# Antibody Fv design against a Bacillota immunity protein 30 domain-containing protein

The target is an immunity protein 30 domain-containing protein from Bacillota.

Target sequence: MDKKSLFEILLDSSSNDAEKDDAVIELGINFQDEETVDFLIKVSNDSNFDEMIVASCGESLGQIWLRTQRIDYEKLTCLRGIALSEALSLIKAKRPDWYKTYLDLYPKS

Starting Fv, with heavy chain (HC) and light chain (LC) each numbered sequentially: VH: QVQLVQSGAEVKKPGASVKVSCKASGYRFIVLPIHWVRQAPGQGLEWMGYISPLSGRTKYNEKFKGKATMTSDTSASTAYMELSSLRSDDTAVYYCARREQQDMALAYWGQGTTVTVSS VL: DIVMTQSPSTLSASVGDRVTITCKASQSVLSELAWYQQKPGKAPKLLISDASNLHSGVPSRFSGSGSGTEFTLTISSLQPDDFATYFCQQYFSDPWTFGQGTKLEIK

Predicted complex (target, then binder):
């Protein structure tokens, strides 16, 4: 399915949560451009999406960055809650050097 | 506390250039982008783009490509915006602004720099 | 570009009034919308982010609502300090765009 069709699924109020979650997962598997990354961040921060979908956004973003071997720390820090936790868990497991850099750039206190 | 302090007002003739500065304090400058927003006299606000000191990436509103050049100096905790080939319709107040860490809305603003272009 | 259209352009009101300003986006911006207050000669001040999230230090008489294409800013009991110009702004899609502004004047 092309990127625009996947975005339309996520923007369409008639799509159910399972369809939306599948679209988020497919975006993480098949796309890595800046528009896709930005869209996943926006979905993850919008209060109208179920936590399952939000968690999948975090995981998909982590998968994109690991696959491309390029992390965007400024975009990573835009995540919050379960999306941030999911992305950081994946990064910590696969690229602990990126995890340590993130903590240095954005200390919690 | 986060603070953005901009350079003073400028009066320029058409064809000149101007470089506006935005000095940041109260946070680690490199970690968040600096946005630029303009407001012509009596008009609304226009987003011009941003610079990320961390990555060096710039993003420009297409309207301002070729007119504006955004740079930064991390050692001085300062962002810059240069306007080239000034025209009278470049007369405006230019603001720098920064978002919160986990929110895209522009929470912190400089005081503005008035650039006046007159012949 | 996403066009943000505010209404009304000018609003006259008295201290103590309840006022509502609306903002319409030309396409969905989800909840990626902010409200700003600006007084003459001053920088804009963030009031609301994410359509309804009150920014730290902003009085609770300010509230925001809406999603998608239609949004409102409400001031429940107008105070003298609230006479200003108000802007909505979307940050869903580049370029980020502002509404044309609503000037709130004392009656």
């Amino acid at each position: 399915m092309d990127k625009k069709s996947l975005f339309e699924i996520l923007l369409d109020s008639s799509s159910n949560d399972a369809e939306k979650d599948d679209a988020v997962i497919e975006l993480g598997i098949n796309f890595q451009d800046e528009e896709t990354v930005d869209f996943l961040i926006k979905v993850s921060n919008d209060s109208n999406f179920d936590e399952m979908i939000v968690a999948s956004c975090g995981e998909s973003l982590g998968q994109i960055w690991l696959r491309t071997q390029r992390i965007d720390y400024e975009k990573l820090t835009c995540l919050r809650g379960i999306a941030l936790s999911e992305a950081l868990s994946l990064i910590k497991a696969k690229r602990p050097d990126w995890y340590k850099t993130y903590l240095d750039l954005y200390p919690k206190s | 506390q986060v603070q953005l302090v901009q350079s003073g007002a400028e009066v320029k003739k058409p064809g000149a250039s101007v470089k506006v500065s935005c000095k940041a304090s109260g946070y680690r400058f490199i970690v968040l982008p600096i946005h630029w927003v303009r407001q012509a006299p009596g008009q609304g606000l226009e987003w011009m783009g941003y610079i990320s000191p961390l990555s060096g990436r710039t993003k420009y509103n297409e309207k301002f490509k070729g007119k504006a050049t955004m740079t930064s100096d991390t050692s001085a905790s300062t962002a810059y915006m240069e306007l080239s080939s000034l025209r009278s319709d470049d007369t405006a107040v230019y603001y720098c602004a920064r978002r919160e860490q986990q929110d895209m809305a522009l929470a912190y603003w400089g005081q503005g720099t008035t650039v006046t272009v007159s012949s | 570009d996403i066009v943000m259209t505010q209404s009304p352009s000018t609003l006259s009101a008295s201290v103590g009034d309840r006022v509502t300003i609306t903002c319409k986006a030309s396409q969905s911006v989800l909840s990626e919308l902010a409200w700003y207050q600006q007084k003459p000669g001053k920088a804009p001040k963030l009031l609301i982010s994410d359509a309804s999230n009150l920014h730290s230090g902003v009085p609770s008489r300010f509230s925001g609502s809406g999603s998608g294409t239609e949004f409102t800013l409400t001031i429940s009991s107008l105070q003298p300090d609230d006479f200003a110009t108000y802007f909505c702004q979307q940050y869903f899609s580049d370029p980020w765009t502002f509404g044309q502004g609503t000037k709130l004047e004392i009656k």

All structures and binding effects here are model predictions, and experiments might show otherwise.

## Step 1. LC position 92

The LC p.Phe92Tyr variant should, by prediction, bind the target far less tightly than the starting design. In CDR-L3, Phe92 rests against target Phe39 and Lys42 and hydrogen-bonds to Lys42 through its backbone. The variant cannot be placed reliably on the target, perhaps because the added hydroxyl suits this nonpolar contact poorly. The starting design remains the incumbent, the best design so far.

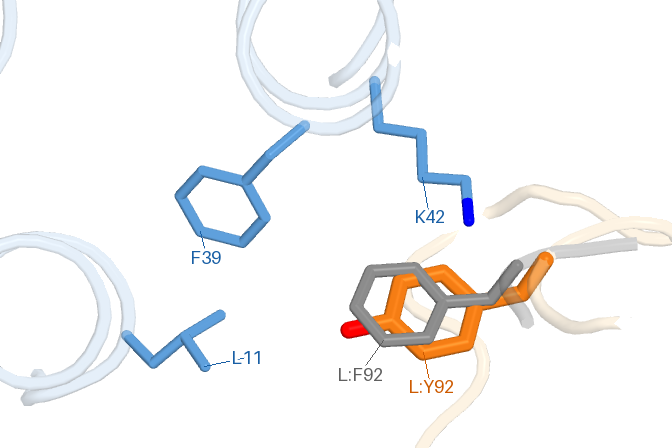
LC p.Phe92Tyr, with the old side chain in gray, the new one in orange, and target Leu11, Phe39 and Lys42 in blue. These views use one predicted model apiece and draw its polar contacts as dashes; the description keeps to bonds found in a majority of the models.

## Step 2. HC positions 33, 99 and 102

If the binder undergoes HC p.Pro33Leu/p.Arg99Lys/p.Gln102Tyr, its complex is predicted to form far less readily. In the incumbent, CDR-H1 Pro33 grazes target Glu74, while CDR-H3 Arg99 and Gln102 hydrogen-bond to the target backbone at Glu74 and Leu79, respectively. No dependable binding geometry emerges, and the loss cannot be assigned to one mutation. All three are dropped.

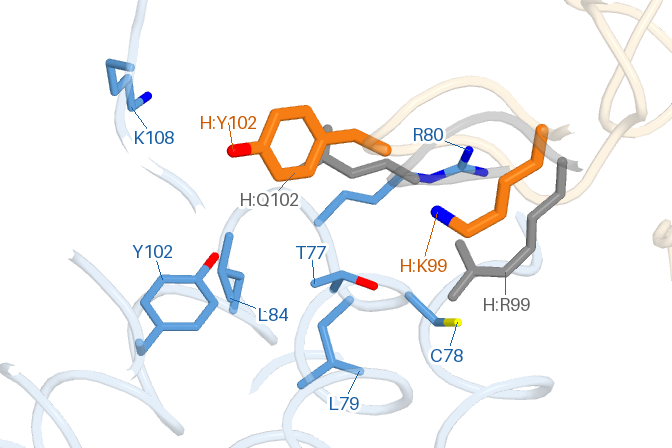
HC p.Arg99Lys/p.Gln102Tyr with target Thr77, Cys78, Leu79 and Arg80.

## Step 3. HC positions 30 and 102, LC position 93

For HC p.Ile30Glu/p.Gln102Lys with LC p.Ser93Leu, predicted binding strength stays about the same. HC Lys102 loses the hydrogen bond to target Leu79 but retains its backbone bond to target Arg80. HC position 30 gives up only a marginal contact with target Glu74, and LC position 93 still just brushes target Lys42. The incumbent stays.

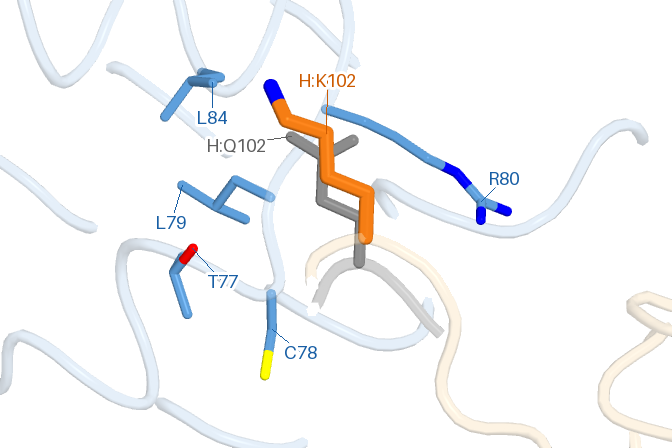
HC p.Gln102Lys with target Thr77, Leu79, Arg80 and Leu84.

## Step 4. HC position 33

HC p.Pro33His: predicted binding deteriorates sharply versus the incumbent. Proline makes only light contact with target Glu74, and the variant yields no trustworthy structure for comparison. The larger imidazole ring may fit poorly at this point in CDR-H1. Proline is retained.

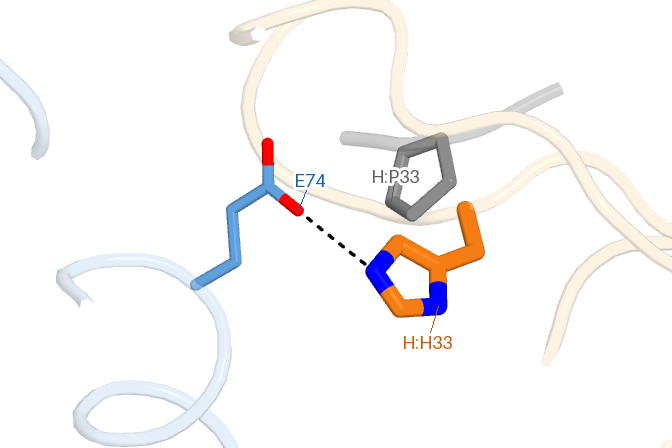
HC p.Pro33His with target Glu74.

## Step 5. LC position 92

If the binder is given LC p.Phe92Ile, it is expected to bind the target worse. Isoleucine still meets target Lys42 but no longer reaches target Phe39, and the backbone hydrogen bond to Lys42 now comes from LC Tyr91. A branched aliphatic group appears to replace only part of the phenyl ring's packing surface. Phenylalanine stays.

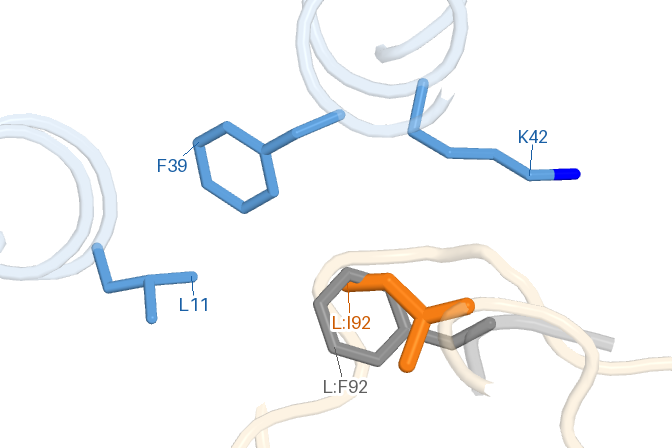
LC p.Phe92Ile with target Leu11, Phe39 and Lys42.

## Step 6. LC position 92

The LC p.Phe92Asn variant is predicted to bind far less tightly than the incumbent. Its placement is too uncertain to assign contacts. Taken with tyrosine and isoleucine, this small polar amide suggests that target Phe39 and the aliphatic stem of target Lys42 favor a large, wholly nonpolar partner. The mutation is discarded.

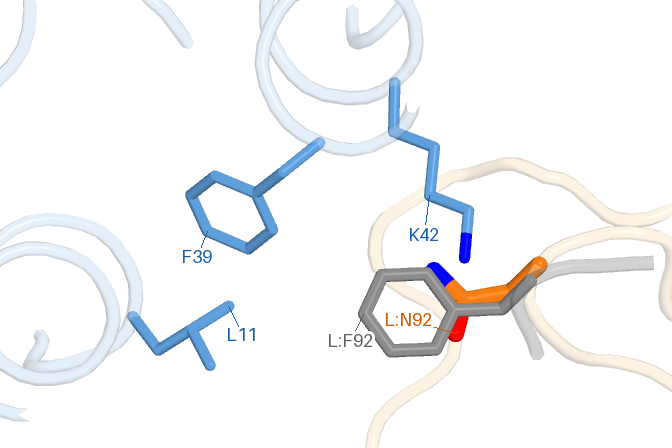
LC p.Phe92Asn with target Leu11, Phe39 and Lys42.

## Step 7. HC position 57

If the binder undergoes HC p.Arg57Lys, the complex is expected to form more readily. In CDR-H2, arginine forms salt bridges with target Glu34 and Asp72 but lies near the positive target Lys75. Lysine keeps the Glu34 bridge, loses the Asp72 bridge and remains near Lys75, so the contacts do not explain the gain. The variant becomes the incumbent.

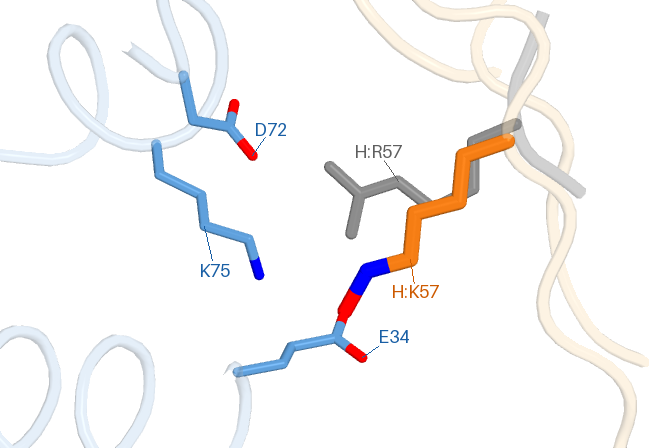
HC p.Arg57Lys with target Glu34, Asp72 and Lys75.

## Step 8. LC position 32

For the LC p.Glu32Met variant, computed binding strength grows. The CDR-L1 glutamate only skims target Lys42 and Asn45, and in the starting design it lies near the like-charged target Asp46. Methionine packs against Lys42, plausibly replacing repulsion with nonpolar contact. Elsewhere, LC Leu30 gains contact with target Asp46, and HC Arg99 hydrogen-bonds to target Thr77. The mutation is carried forward.

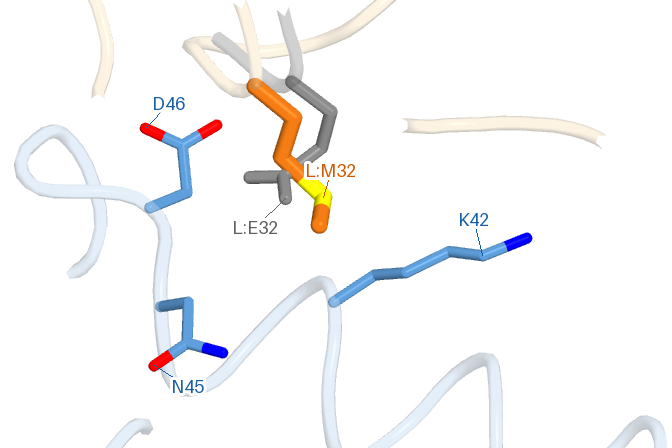
LC p.Glu32Met with target Lys42, Asn45 and Asp46.

## Step 9. HC position 99

HC p.Arg99Lys: modelled binding deteriorates versus the incumbent. Arginine hydrogen-bonds to both target Thr77 and the backbone of target Glu74. Lysine preserves the charge but bonds only to Thr77, at its side chain and backbone. Losing the link to Glu74 may be costly in this background. The incumbent is unchanged.

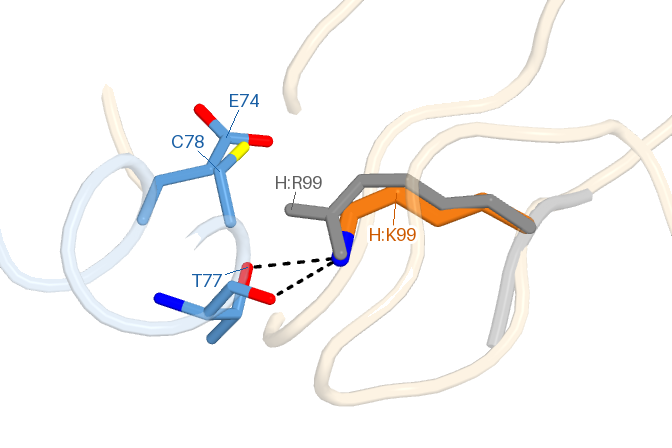
HC p.Arg99Lys with target Glu74, Thr77 and Cys78.

## Step 10. HC position 102

If the binder is given HC p.Gln102Gly, it is predicted to bind about as well as before. Glycine gives up packing against target Leu79, Arg80 and Leu84, yet the backbone hydrogen bonds to target Thr77 and Arg80 survive. This CDR-H3 position therefore seems to contribute mainly through its main chain. The mutation is not adopted in this step.

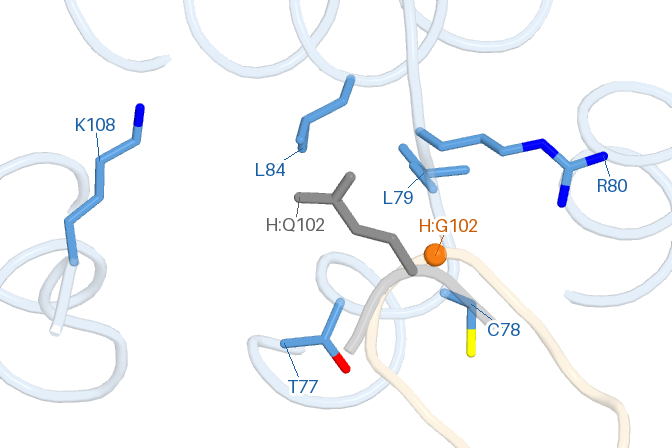
HC p.Gln102Gly with target Thr77, Leu79, Arg80 and Leu84.

## Step 11. HC position 33

The HC p.Pro33Tyr variant is expected to bind far less tightly than the incumbent. Both residues lie against target Glu74, but CDR-H3 loses contacts: HC Gln101 leaves target Tyr106, and HC Gln102 loses its backbone bond to target Thr77 and its packing against target Arg80. A bulky ring here may disturb the neighboring loop, which would also fit the histidine result. The variant is rejected.

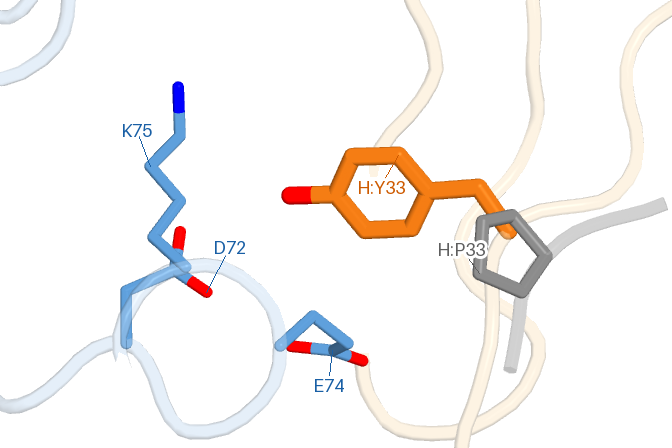
HC p.Pro33Tyr with target Asp72, Glu74 and Lys75.

## Step 12. HC positions 31, 103 and 104

If the binder undergoes HC p.Val31Gly/p.Asp103Met/p.Met104Ile, the complex is predicted to form more readily. In CDR-H1, Gly31 sheds valine's packing against target Leu105 and Tyr106 but keeps the backbone bond to Tyr106, while HC Leu32 now reaches target Thr77 and Tyr106. In CDR-H3, Ile104 turns a glancing contact with target Cys78 into nonpolar packing, and Met103 stays peripheral. Either loop could account for the gain, and all three mutations enter the incumbent.

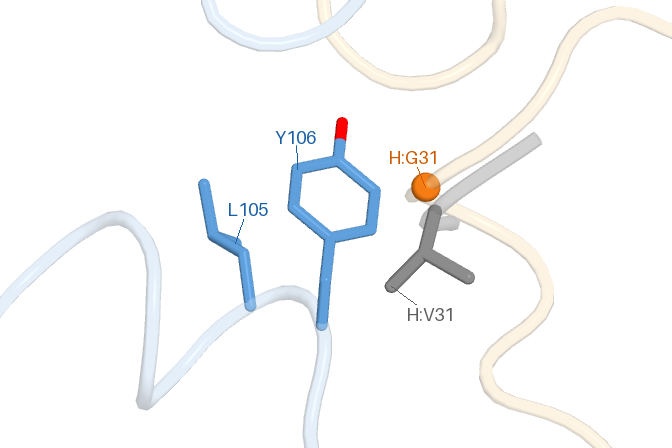
HC p.Val31Gly with target Leu105 and Tyr106.

## Step 13. HC positions 31, 102 and 104

For the HC p.Gly31Met/p.Gln102Tyr/p.Ile104Tyr variant, predicted binding strength shrinks. Each larger side chain finds a partner: HC Met31 lies against target Tyr106, HC Tyr102 hydrogen-bonds to target Tyr102, and HC Tyr104 extends to target Ile41. However, HC Leu32 loses target Thr77 and Tyr106, suggesting that the added bulk displaces more useful packing. None of the mutations is kept.

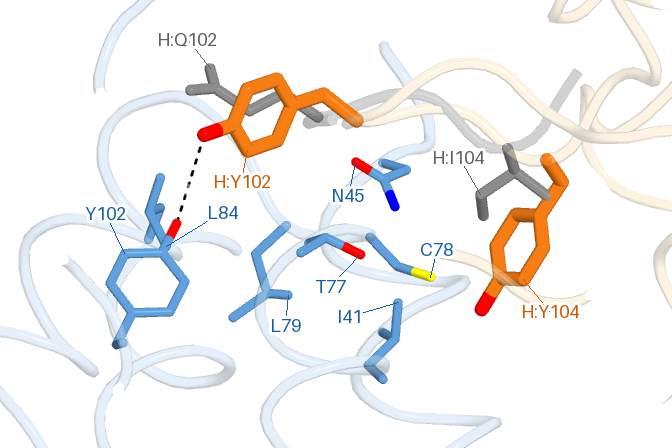
HC p.Gln102Tyr/p.Ile104Tyr with target Ile41, Thr77, Cys78, Leu84 and Tyr102.

## Step 14. HC positions 101 and 102, LC positions 30 and 32

HC p.Gln101Phe/p.Gln102His with LC p.Leu30Tyr/p.Met32Asp: computed binding deteriorates greatly. HC Phe101 adds packing against target Thr77, and HC His102 bonds to the backbone of target Leu79, but HC Leu32 and Ile104 lose their packing. LC Tyr30 loses target Asp46, while LC Asp32 scarcely reaches target Lys42 and returns a negative charge to this region. Repulsion from Asp46 may contribute, although no mutation is isolated. The incumbent stands.

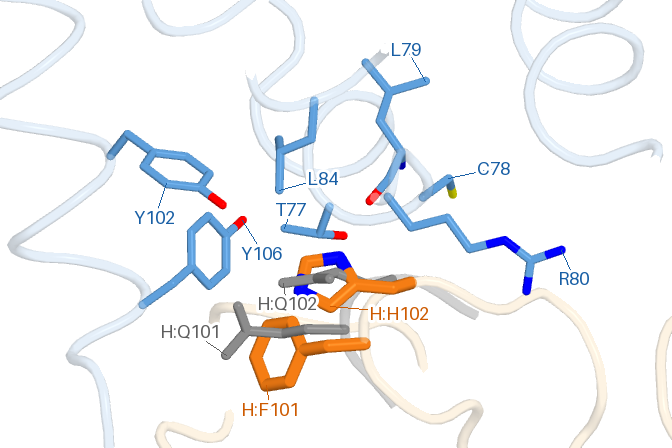
HC p.Gln101Phe/p.Gln102His with target Thr77, Leu79, Arg80 and Tyr106.

## Step 15. HC positions 32, 33, 99 and 102

If the binder is given HC p.Leu32Phe/p.Pro33Asn/p.Arg99Lys/p.Gln102Gly, it is expected to bind the target better. HC Asn33 hydrogen-bonds to target Glu74 through both side chain and backbone, whereas proline has no donor to offer. HC Lys99 lies along target Glu74, Thr77 and Cys78 and bonds to Thr77. HC Phe32 keeps contact with target Tyr106, HC Gly102 makes backbone bonds to target Thr77 and Arg80, and HC Lys59 gains a salt bridge to target Glu34.

Alone in an earlier background, p.Arg99Lys is unfavorable and p.Gln102Gly neutral. Asn33 may compensate for arginine's lost bond to Glu74, but no variant tests it separately. All four mutations are carried forward.

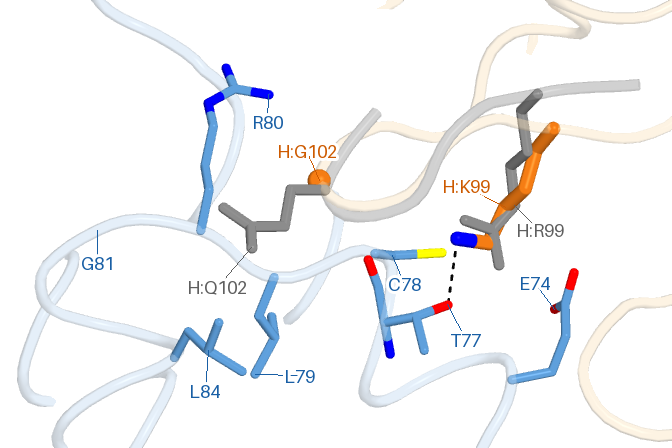
HC p.Arg99Lys/p.Gln102Gly with target Glu74, Thr77, Cys78 and Arg80.

## Step 16. HC positions 59 and 103, LC positions 30 and 32

The variant combining HC p.Lys59Asn/p.Met103Thr with LC p.Leu30Lys/p.Met32Glu is predicted to bind far less tightly. Neutral HC Asn59 forfeits the CDR-H2 salt bridge to target Glu34, and HC Thr103 remains marginal. LC Lys30 adds contact with target Phe49, but LC Glu32 loses target Asn45 and Asp46, and LC Ser31 loses its backbone bond to Asp46. Poorer charge matching at both acidic sites is a plausible cause. The set is discarded.

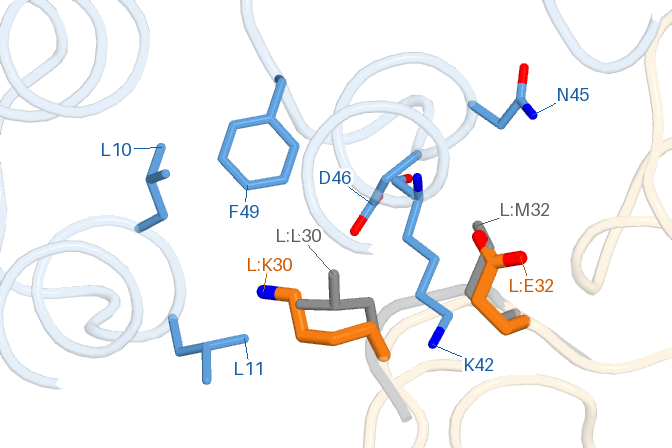
LC p.Leu30Lys/p.Met32Glu with target Leu11, Lys42, Asn45, Asp46 and Phe49.

## Step 17. HC positions 33, 59 and 99, LC position 30

If the binder undergoes HC p.Asn33Ile/p.Lys59Leu/p.Lys99Ser with LC p.Leu30Trp, the complex is expected to form less readily. LC Trp30 spreads beyond target Leu11 onto a broad patch including target Phe39, Val43 and Phe49. Meanwhile, HC Ile33 makes no hydrogen bonds to target Glu74, and HC Leu59 and Ser99 have no lasting target contact. The lost polar interactions may outweigh the indole's extra packing. The incumbent is retained.

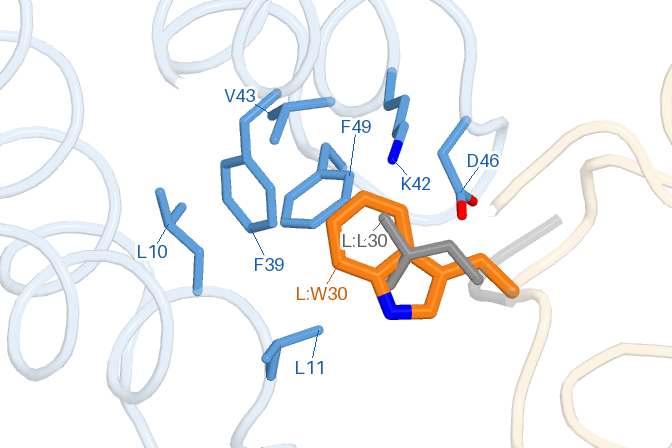
LC p.Leu30Trp with target Leu11, Phe39, Lys42, Val43, Asp46 and Phe49.

## Step 18. HC positions 28, 33 and 102

For the HC p.Arg28Tyr/p.Asn33Lys/p.Gly102Trp variant, modelled binding strength shrinks greatly. CDR-H1 Tyr28 preserves contact with target Leu105, but HC Lys33 loses the hydrogen bonds to target Glu74 despite its complementary charge. HC Trp102 gains packing against target Thr77, Leu84 and Tyr102 while losing the backbone bond to target Arg80. The bridge from HC Lys59 to target Glu34 also disappears. The larger side chains may together distort the polar contacts, and none is kept.

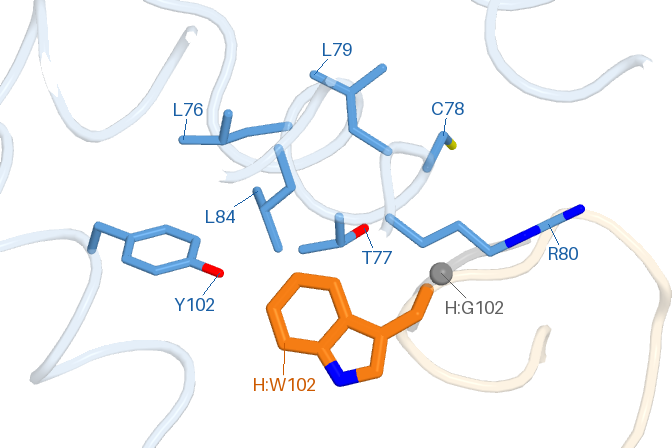
HC p.Gly102Trp with target Thr77, Arg80, Leu84 and Tyr102.

## Final design

The best design is the incumbent from step 15. It carries HC p.Val31Gly/p.Leu32Phe/p.Pro33Asn/p.Arg57Lys/p.Arg99Lys/p.Gln102Gly/p.Asp103Met/p.Met104Ile and LC p.Glu32Met. It is predicted to bind far better than the starting design, and its interface is modelled with confidence.

Final sequence: VH: QVQLVQSGAEVKKPGASVKVSCKASGYRFIGFNIHWVRQAPGQGLEWMGYISPLSGKTKYNEKFKGKATMTSDTSASTAYMELSSLRSDDTAVYYCARKEQGMIALAYWGQGTTVTVSS VL: DIVMTQSPSTLSASVGDRVTITCKASQSVLSMLAWYQQKPGKAPKLLISDASNLHSGVPSRFSGSGSGTEFTLTISSLQPDDFATYFCQQYFSDPWTFGQGTKLEIK

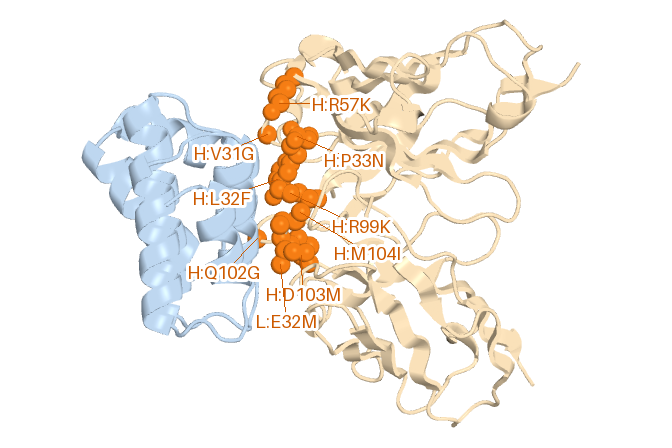
The final complex, with the target in pale blue, the binder in pale orange and side chains that differ from the start as orange spheres.

## What the target favors

On the light chain, the predictions favor phenylalanine at position 92, against target Leu11, Phe39 and Lys42, and uncharged methionine at position 32, beside target Lys42, Asn45 and Asp46. Single mutations support both choices. LC Ser31 and Asp50 add polar contacts with target Asp46 and Arg80, respectively.

On the heavy chain, they favor lysines at 57 and 59 facing target Glu34, and a compact hydrogen-bond donor at 33 paired with lysine at 99 around target Glu74 and Thr77. Glycine suffices at HC 31 and 102, where the backbone makes the bonds, while nonpolar HC Phe32 and Ile104 cover target Tyr106 and Cys78. Apart from HC Lys57 and the tolerance of HC Gly102, these preferences rest on combined mutations.

The predictions disfavor polar or smaller residues at LC 92, acidic residues at LC 32 and aromatic rings at HC 33. They also weigh against combinations that add bulky side chains at the expense of existing hydrogen bonds, salt bridges or neighboring packing.